Side-chain requirements of a minibinder for a Haloprofundus DUF371 protein

The target is a DUF371 domain-containing protein from Haloprofundus, and the sequence used may represent one domain of it. The site considered here is a surface formed mostly by loops, with a few strand residues. The binder is a helical miniprotein of 72 residues. All structures and binding outcomes described here are computed, and none is measured.

Target sequence: MKEEVVRARGHENVSARHASTFEVTSDDWLTPAGDCILAVDADRTPADFDPAFVDACRNENARIVATFEVDGVTERVEGHGHPDLTFEGDRSMVGRTSDHTDDRTIMLGAAFAAEGFDRELVDALADGAELTLTLRVGGGADD

Starting binder: QKYTEEEVEEIAKEVVKYYKKNGLSPNVVLMILEILKEEDIEKAKLFLKYLKKYSPNLDPDDVDQFKKYLEQ

Predicted structure:
Amino acid sequence: MKEEVVRARGHENVSARHASTFEVTSDDWLTPAGDCILAVDADRTPADFDPAFVDACRNENARIVATFEVDGVTERVEGHGHPDLTFEGDRSMVGRTSDHTDDRTIMLGAAFAAEGFDRELVDALADGAELTLTLRVGGGADD
Amino acid sequence: QKYTEEEVEEIAKEVVKYYKKNGLSPNVVLMILEILKEEDIEKAKLFLKYLKKYSPNLDPDDVDQFKKYLEQ
């Protein structure tokens, strides 16, 4: 098992209503229209991740779990990897319920998108709470 | 003040240039859609039309998000 940790913070405009994606951005701003974005001010982006973590994600059988920790509330969303994942995005990271990939994509086939997140966790983010995001990857064998 | 259709097109071109240079989350596009929608929903729709014209490889999840926002 390999992991990467990202720290970010909520924003008053977090709503988490998007049906197909969730996103964490290094931007320090968010308007009400950004309904996929859960957090801003991310201190790391996919381009900062360890090559070994990235290589482990480049497999359709890789199980990828994103754990969101906010004010004692924990939410987990599971998806999978794909050989096409580049982790070259240097601005934000995106989990998707679909199988579309780009440089921002950190998982495919996510169990749910922004609208599926626990509303207590989303409300805390809307109050500006700090987020710890932990990404873990396991490809059917323990690391 | 209202933006002309020509000005909306130029804004879309500048956003595409910015995207190619800096990488883009949907944040920038959604901010512009919000500003234009508050003025005139038809200008926001026109901006999205030009954005798709000048950036045919937009992320389909982003495009769906932009359309959903304008339909609210």

The site includes the target's loop residues His18, Asp27, Trp29 to Ile37, Arg91 and Arg104, and its strand residues Thr21, Glu23 and Arg96. Below, target residues are always identified as such, and all others belong to the binder. Each round is compared with the parent, the best design up to that point.

In round 1, M31G+P60H+Q65K is predicted to be unfavorable for binding. Glycine removes a hydrophobic side chain from helix 2, while histidine and lysine alter helix 4. Neither this variant nor the starting design settles reliably on the target, so contacts cannot explain the difference.

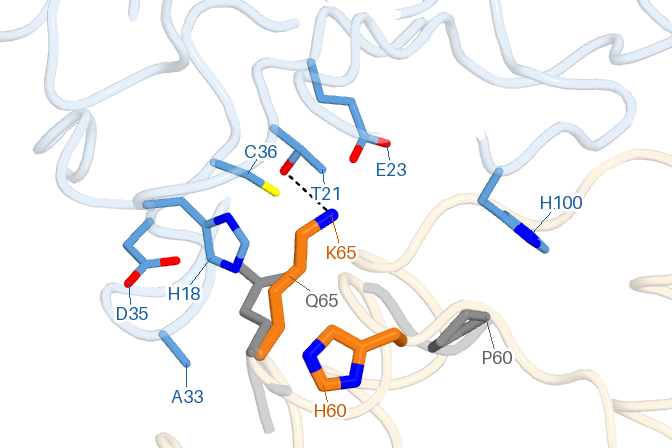
Q65K and P60H near target His18, Asp35 and His100, with old side chains gray, new ones orange and target residues blue. In every panel, a dashed line is a polar contact in that particular model; the text goes by what most predictions agree on, which may be fewer bonds.

Round 2 gives N27M+Q72E, a weaker predicted binder than the parent. It replaces a polar amide in helix 2 with a hydrophobic chain and makes the C-terminal residue acidic. The binder's placement remains uncertain, and the cause is unresolved.

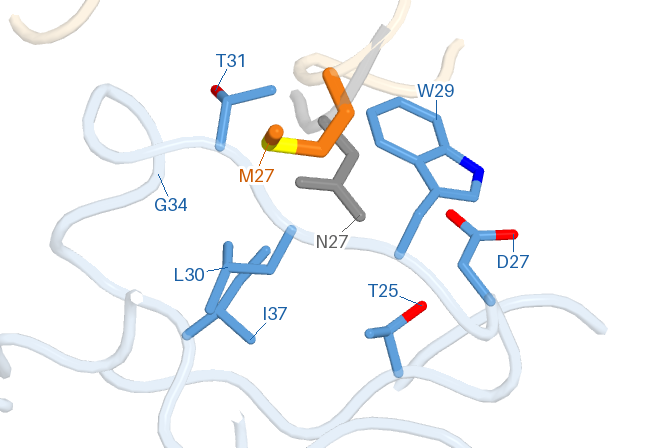
N27M with target Asp27, Trp29 and Ile37.

For round 3, the model suggests that L30V+K68R hinders recognition of the target. Valine is shorter than leucine and less suited to a helix, and arginine preserves the charge in helix 4. Again there is no dependable interface to interpret.

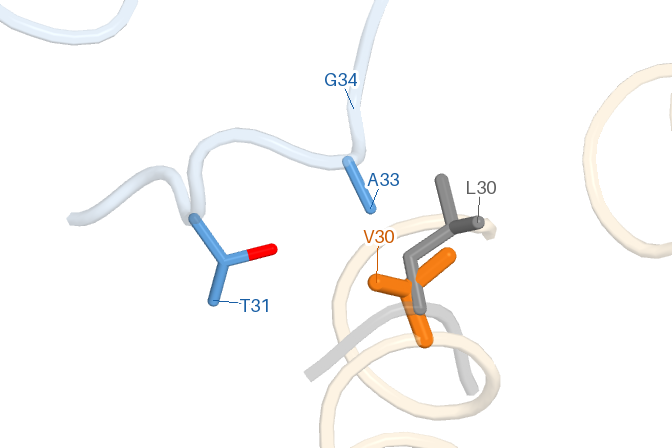
L30V with target Thr31, Ala33 and Gly34.

With L30V+E34T+D61E in place in round 4, the binder is expected to underperform the parent. Helix 2 gains β-branched residues, which may strain it, and an acidic side chain in helix 4 lengthens. No clear binding mode emerges, and the starting design remains the parent.

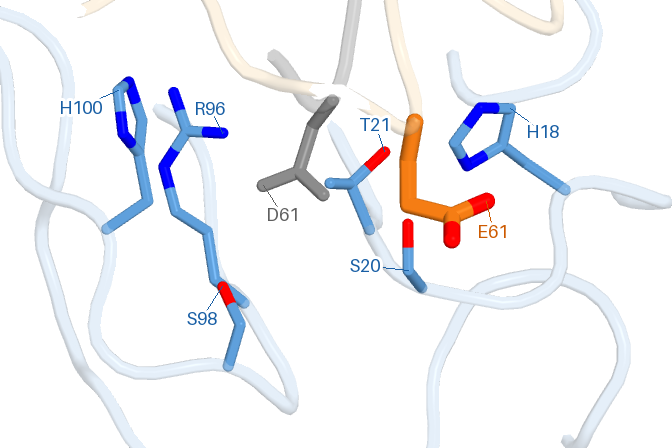
D61E with target Ser20, Thr21 and Arg96.

In round 5, Q65M+K68R is predicted to be favorable for binding. A defined complex now appears, with Met65 lying against target His18, Gly34 and Cys36, and Arg68 forming a salt bridge with target Asp35. A flexible nonpolar chain beside a charge pair plausibly anchors helix 4. K68R did not suffice alongside L30V, but neither substitution is tested alone. Both are carried forward.

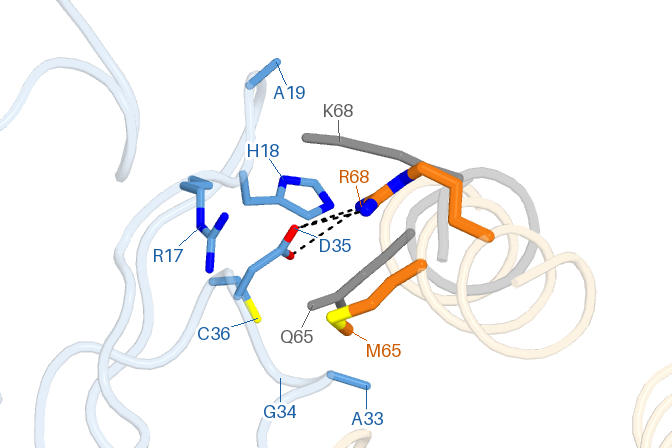
Q65M and K68R with target His18, Gly34, Asp35 and Cys36.

Round 6 gives N27L+M65Y, a much weaker predicted binder than the parent. The defined complex disappears. In the parent, Asn27 hydrogen-bonds to target Asp27 and the backbone of target Trp29, which a leucine side chain cannot do. Tyrosine may also be too bulky and rigid for the space Met65 fills.

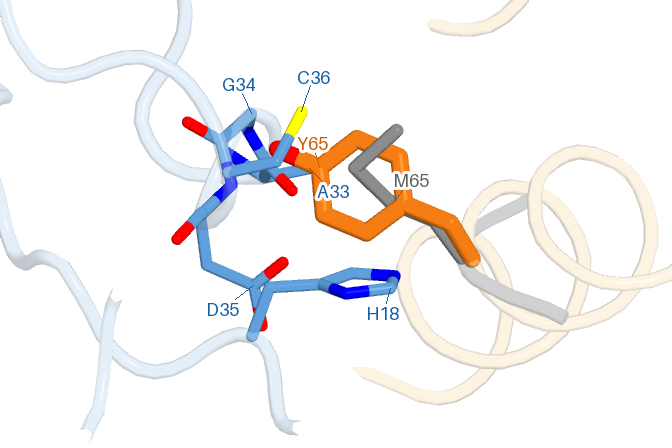
M65Y, laid onto the earlier design's pose, with target His18, Gly34 and Cys36.

For round 7, the model suggests that E34V enhances recognition of the target. Glu34, in helix 2, only grazes target Thr31, whereas valine rests against it, although Asn27 loses contact with target Ile37. A small nonpolar group probably suits the threonine's methyl better than a carboxylate does. This variant becomes the parent.

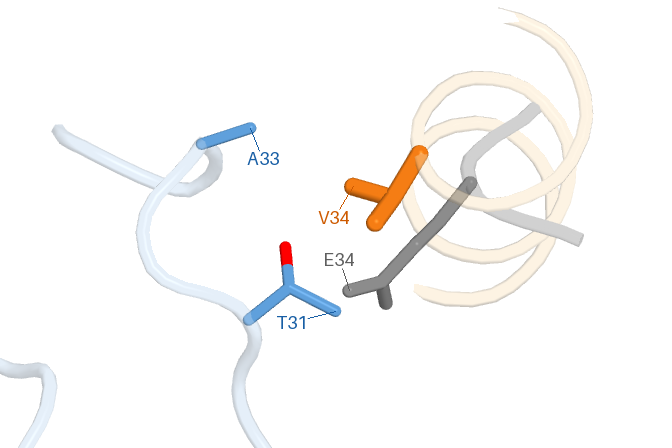
E34V with target Thr31 and Ala33.

With E14A+S25H in place in round 8, the binder is expected to fall far short of the parent. Position 14, in helix 1, makes no lasting target contact with either side chain. In the loop before helix 2, His25 stays against target Arg91 but trades the serine's hydrogen bond to target Asp27 for one to target Ser92. That exchange may be costly, or losing Glu14 may affect the binder itself.

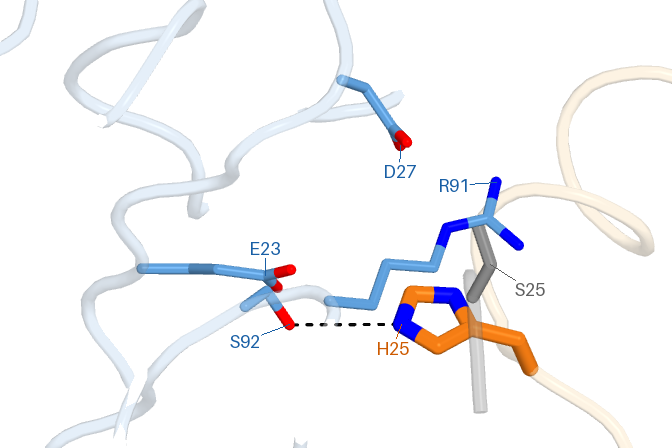
S25H with target Asp27, Arg91 and Ser92.

In round 9, P26W+M65K is predicted to be strongly unfavorable for binding. The model can no longer place the binder with confidence. Tryptophan adds considerable bulk where Pro26, at the start of helix 2, touched target Arg104, and lysine brings a charge into the patch that held Met65. Either could disrupt the fit.

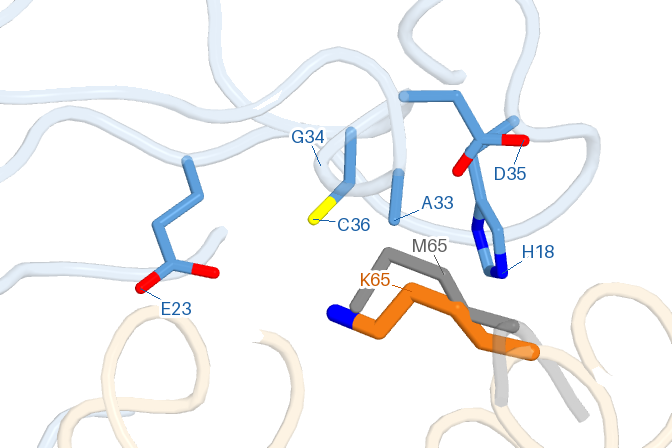
M65K with target His18, Gly34 and Cys36.

Round 10 gives N27W+M65N+Y69I, a far weaker predicted binder than the parent. Its orientation on the target is uncertain. Tryptophan is unlikely to reproduce the compact hydrogen bonding of Asn27, asparagine is shorter and more polar than Met65, and isoleucine replaces the ring that lay on target Ala33. Their separate effects are unknown.

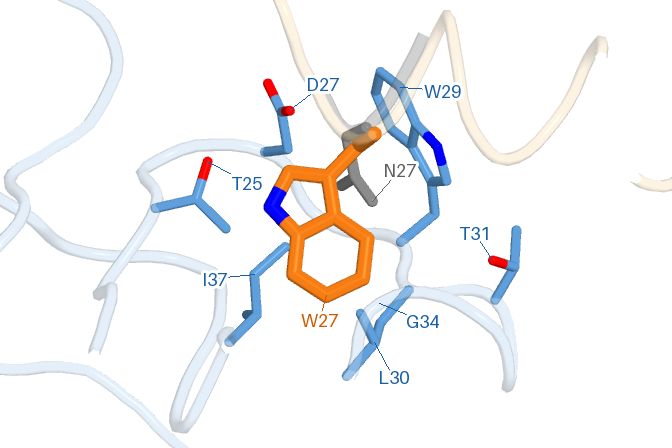
N27W, laid onto the earlier design's pose, with target Asp27 and Trp29.

For round 11, the model suggests that Y18F+D61E+R68K severely hinders recognition of the target. Without its hydroxyl, residue 18 in helix 1 loses its hydrogen bond and packing with target Arg91. Glu61 keeps the salt bridge to target Arg96 and bonds to target Ser98, but gives up hydrogen bonds to target His18 and Ser20. Lys68 still pairs with target Asp35 but lacks the arginine's bond to target His18. Conserving charge therefore seems insufficient when hydrogen bonds change.

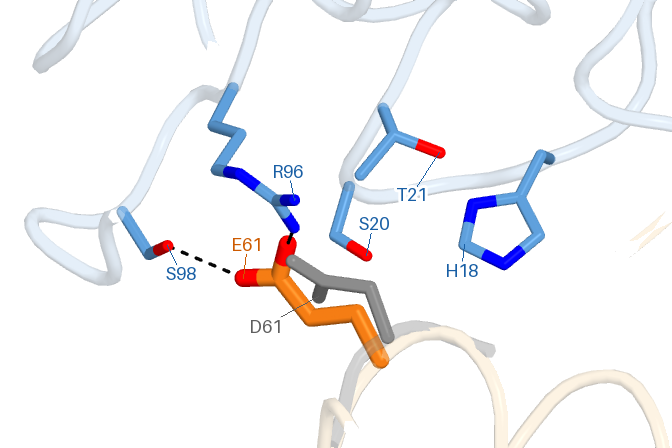
D61E with target His18, Ser20, Arg96 and Ser98.

With N27Q+D61I in place in round 12, the binder is expected to underperform the parent by a wide margin. No reliable complex forms. Glutamine retains the amide but may carry it too far for target Asp27 and Trp29. Isoleucine can neither pair with target Arg96 nor hydrogen-bond to target Ser20, as Asp61 did.

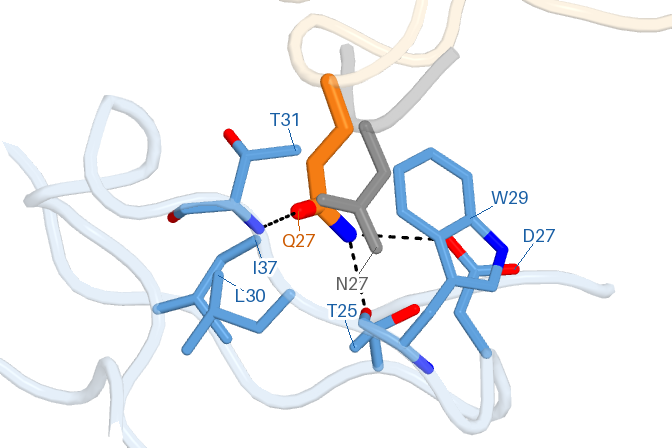
N27Q with target Asp27 and Trp29.

In round 13, L30V+D61Q is predicted to be highly unfavorable for binding. The interface again becomes indeterminate. Glutamine lacks the charge that Asp61 presented to target Arg96, a plausible cause, though valine also replaces the leucine that contacted target Ala33.

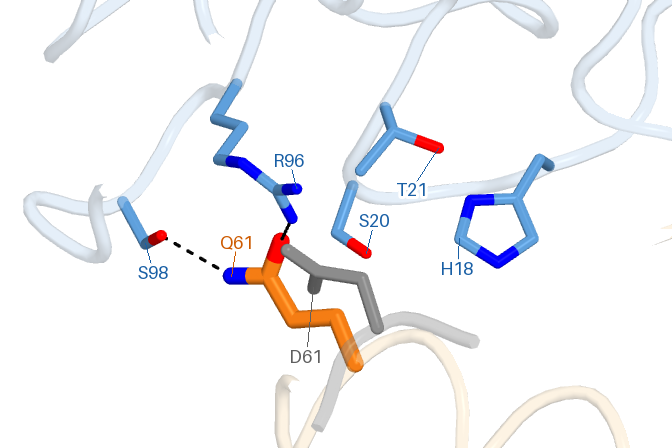
D61Q with target Ser20, Thr21 and Arg96.

Round 14 gives Y18F+S25F+D64Q, a weaker predicted binder than the parent. Phe18 merely brushes target Arg91, and Phe25 lies against that arginine without the serine's hydrogen bond to target Asp27. Residue 64, in helix 4, exchanges a marginal contact with target His18 for one with target Ser20. The missing hydroxyls offer the likeliest explanation.

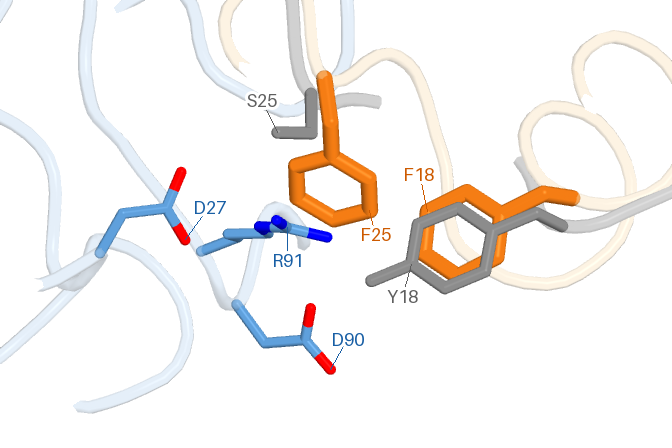
S25F and Y18F with target Asp27 and Arg91.

For round 15, the model suggests that L24P+L30G+M31A greatly enhances recognition of the target. Pro24 preserves the leucine's contact with target Arg104 and may stiffen its loop. Ala31 meets target Trp29 as methionine did, while Gly30 only skims target Thr31 and Ala33, where leucine had pressed on the latter. Ser25 stops packing against target Arg91, but Met65 now reaches target Asp35 and Tyr69 reaches target Pro32. Less bulk on helix 2 may let helix 4 sit closer. All three substitutions enter the parent, with their individual contributions unresolved.

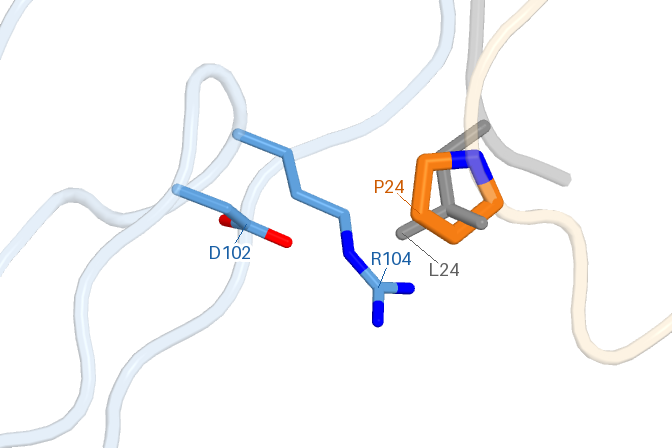
L24P with target Asp102 and Arg104.

With N27M+A31L in place in round 16, the binder is expected to perform far below the parent. Met27 touches target Asp27, Trp29, Leu30 and Ile37 but forfeits the asparagine's hydrogen bonds. Leu31 still meets target Trp29. Elsewhere, Pro24, Pro26 and Met65 part from target Arg104, Glu23 and Asp35, respectively. Broader local packing apparently cannot compensate, and the added bulk may displace the binder.

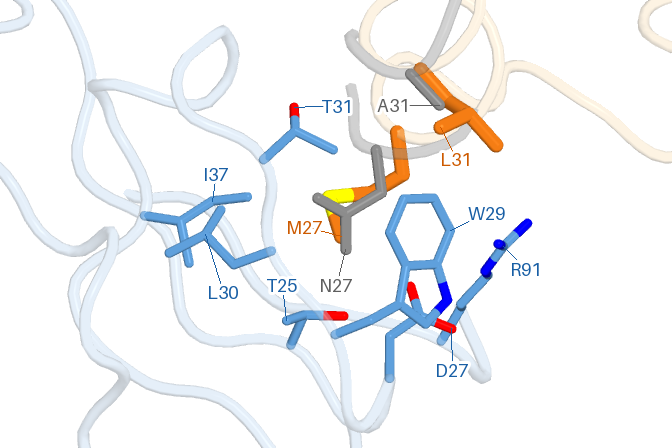
N27M and A31L with target Asp27, Trp29, Leu30 and Ile37.

In round 17, S25H+P26V is predicted to be favorable for binding. His25 keeps the hydrogen bond that the serine now makes to target Arg91, packs against that residue and also bonds to target Asp27. Where Pro26 touched target Glu23, Val26 finds hydrophobic partners in target Cys36 and Ile37. Asp62 also ceases to lie near the like-charged target Glu23. His25 lacked the bond to target Asp27 in round 8, so its value probably depends on the surrounding residues. Both substitutions are retained.

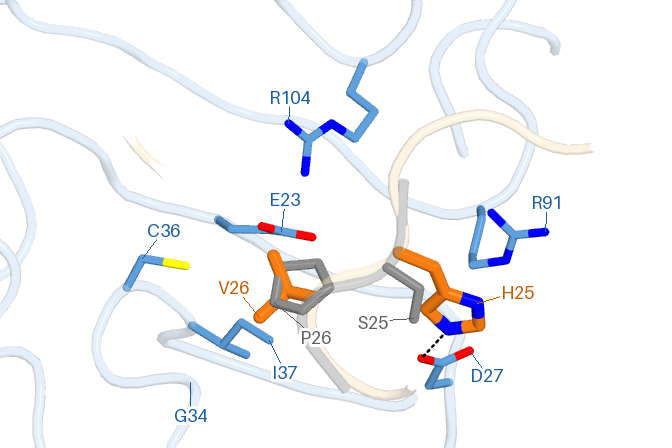
P26V and S25H with target Asp27, Cys36, Ile37 and Arg91.

Round 18 gives Y18Q+Y69V, a much weaker predicted binder than the parent. Gln18 loses what has become a faint contact with target Arg91. Val69 reaches target Ala33 but not target Pro32, both of which the tyrosine covered. Contacts shift elsewhere too, including loss of the hydrogen bond from Asp64 to target His18. Removing the ring at 69 may unsettle the interface.

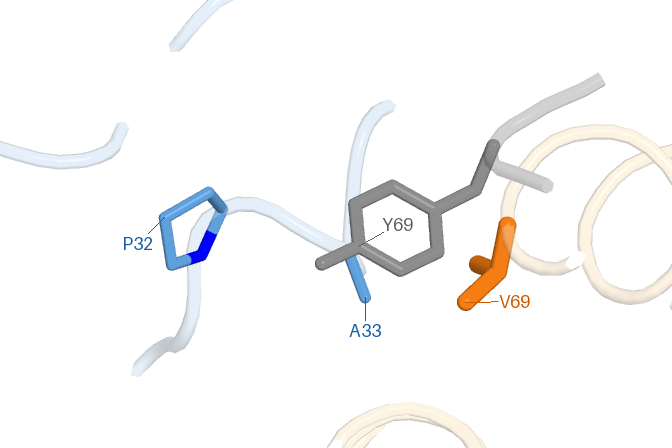
Y69V with target Pro32 and Ala33.

For round 19, the model suggests that Y69Q strongly hinders recognition of the target. Glutamine likewise keeps target Ala33 and loses target Pro32. Val26 separates from target Ile37 and Met65 from target Asp35, and new contacts with target Leu30 and His100 do not make up the difference. This single substitution isolates the importance of Tyr69, probably because its ring provides a broad surface for the proline.

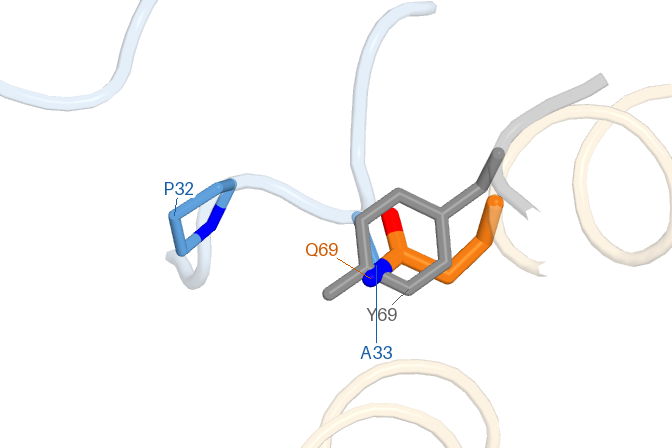
Y69Q with target Pro32 and Ala33.

The best design overall is that of round 17, which carries L24P+S25H+P26V+L30G+M31A+E34V+Q65M+K68R. It is predicted to bind far better than the starting design, through a confidently modelled interface.

Final binder: QKYTEEEVEEIAKEVVKYYKKNGPHVNVVGAILVILKEEDIEKAKLFLKYLKKYSPNLDPDDVDMFKRYLEQ

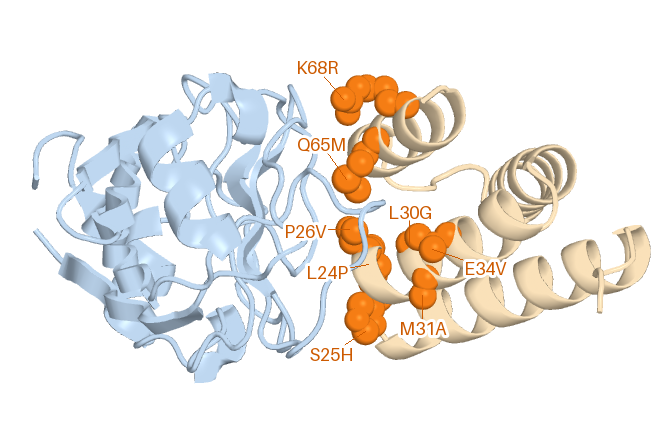
The final complex, with the target pale blue, the binder pale orange and side chains that differ from the start as orange spheres.

The predictions favor a binder that grips this site with helix 4 and with the start of helix 2 and its preceding loop. On helix 4, they favor aspartate at 61, pairing with target Arg96 and hydrogen-bonding to target His18, Ser20 and Ser98. Asp59 and Asp62 add salt bridges to target Arg104, with Asp59 also engaging target Arg96, and Asp64 bonds to target His18. A flexible nonpolar methionine at 65 covers target His18 and Gly34 to Cys36, arginine at 68 meets target Asp35, and tyrosine at 69 spans target Pro32 and Ala33.

In the other region, the predictions favor a short amide at 27, with asparagine bonding to target Asp27 and the backbone of target Trp29. Around it sit proline at 24 against target Arg104, a hydrogen-bonding residue at 25 between target Asp27 and Arg91, and a compact hydrophobe at 26 against target Cys36 and Ile37. Small residues are preferred at 30 and 31, and valine over glutamate at 34.

The predictions disfavor lengthening Asn27 or making it hydrophobic, lengthening or neutralizing Asp61, placing a charged, polar or aromatic residue at 65, adding bulk back at 31, and replacing Tyr18 or Tyr69. Only the preferences at 34 and 69 rest on single substitutions, and the others are inferred from changes made together.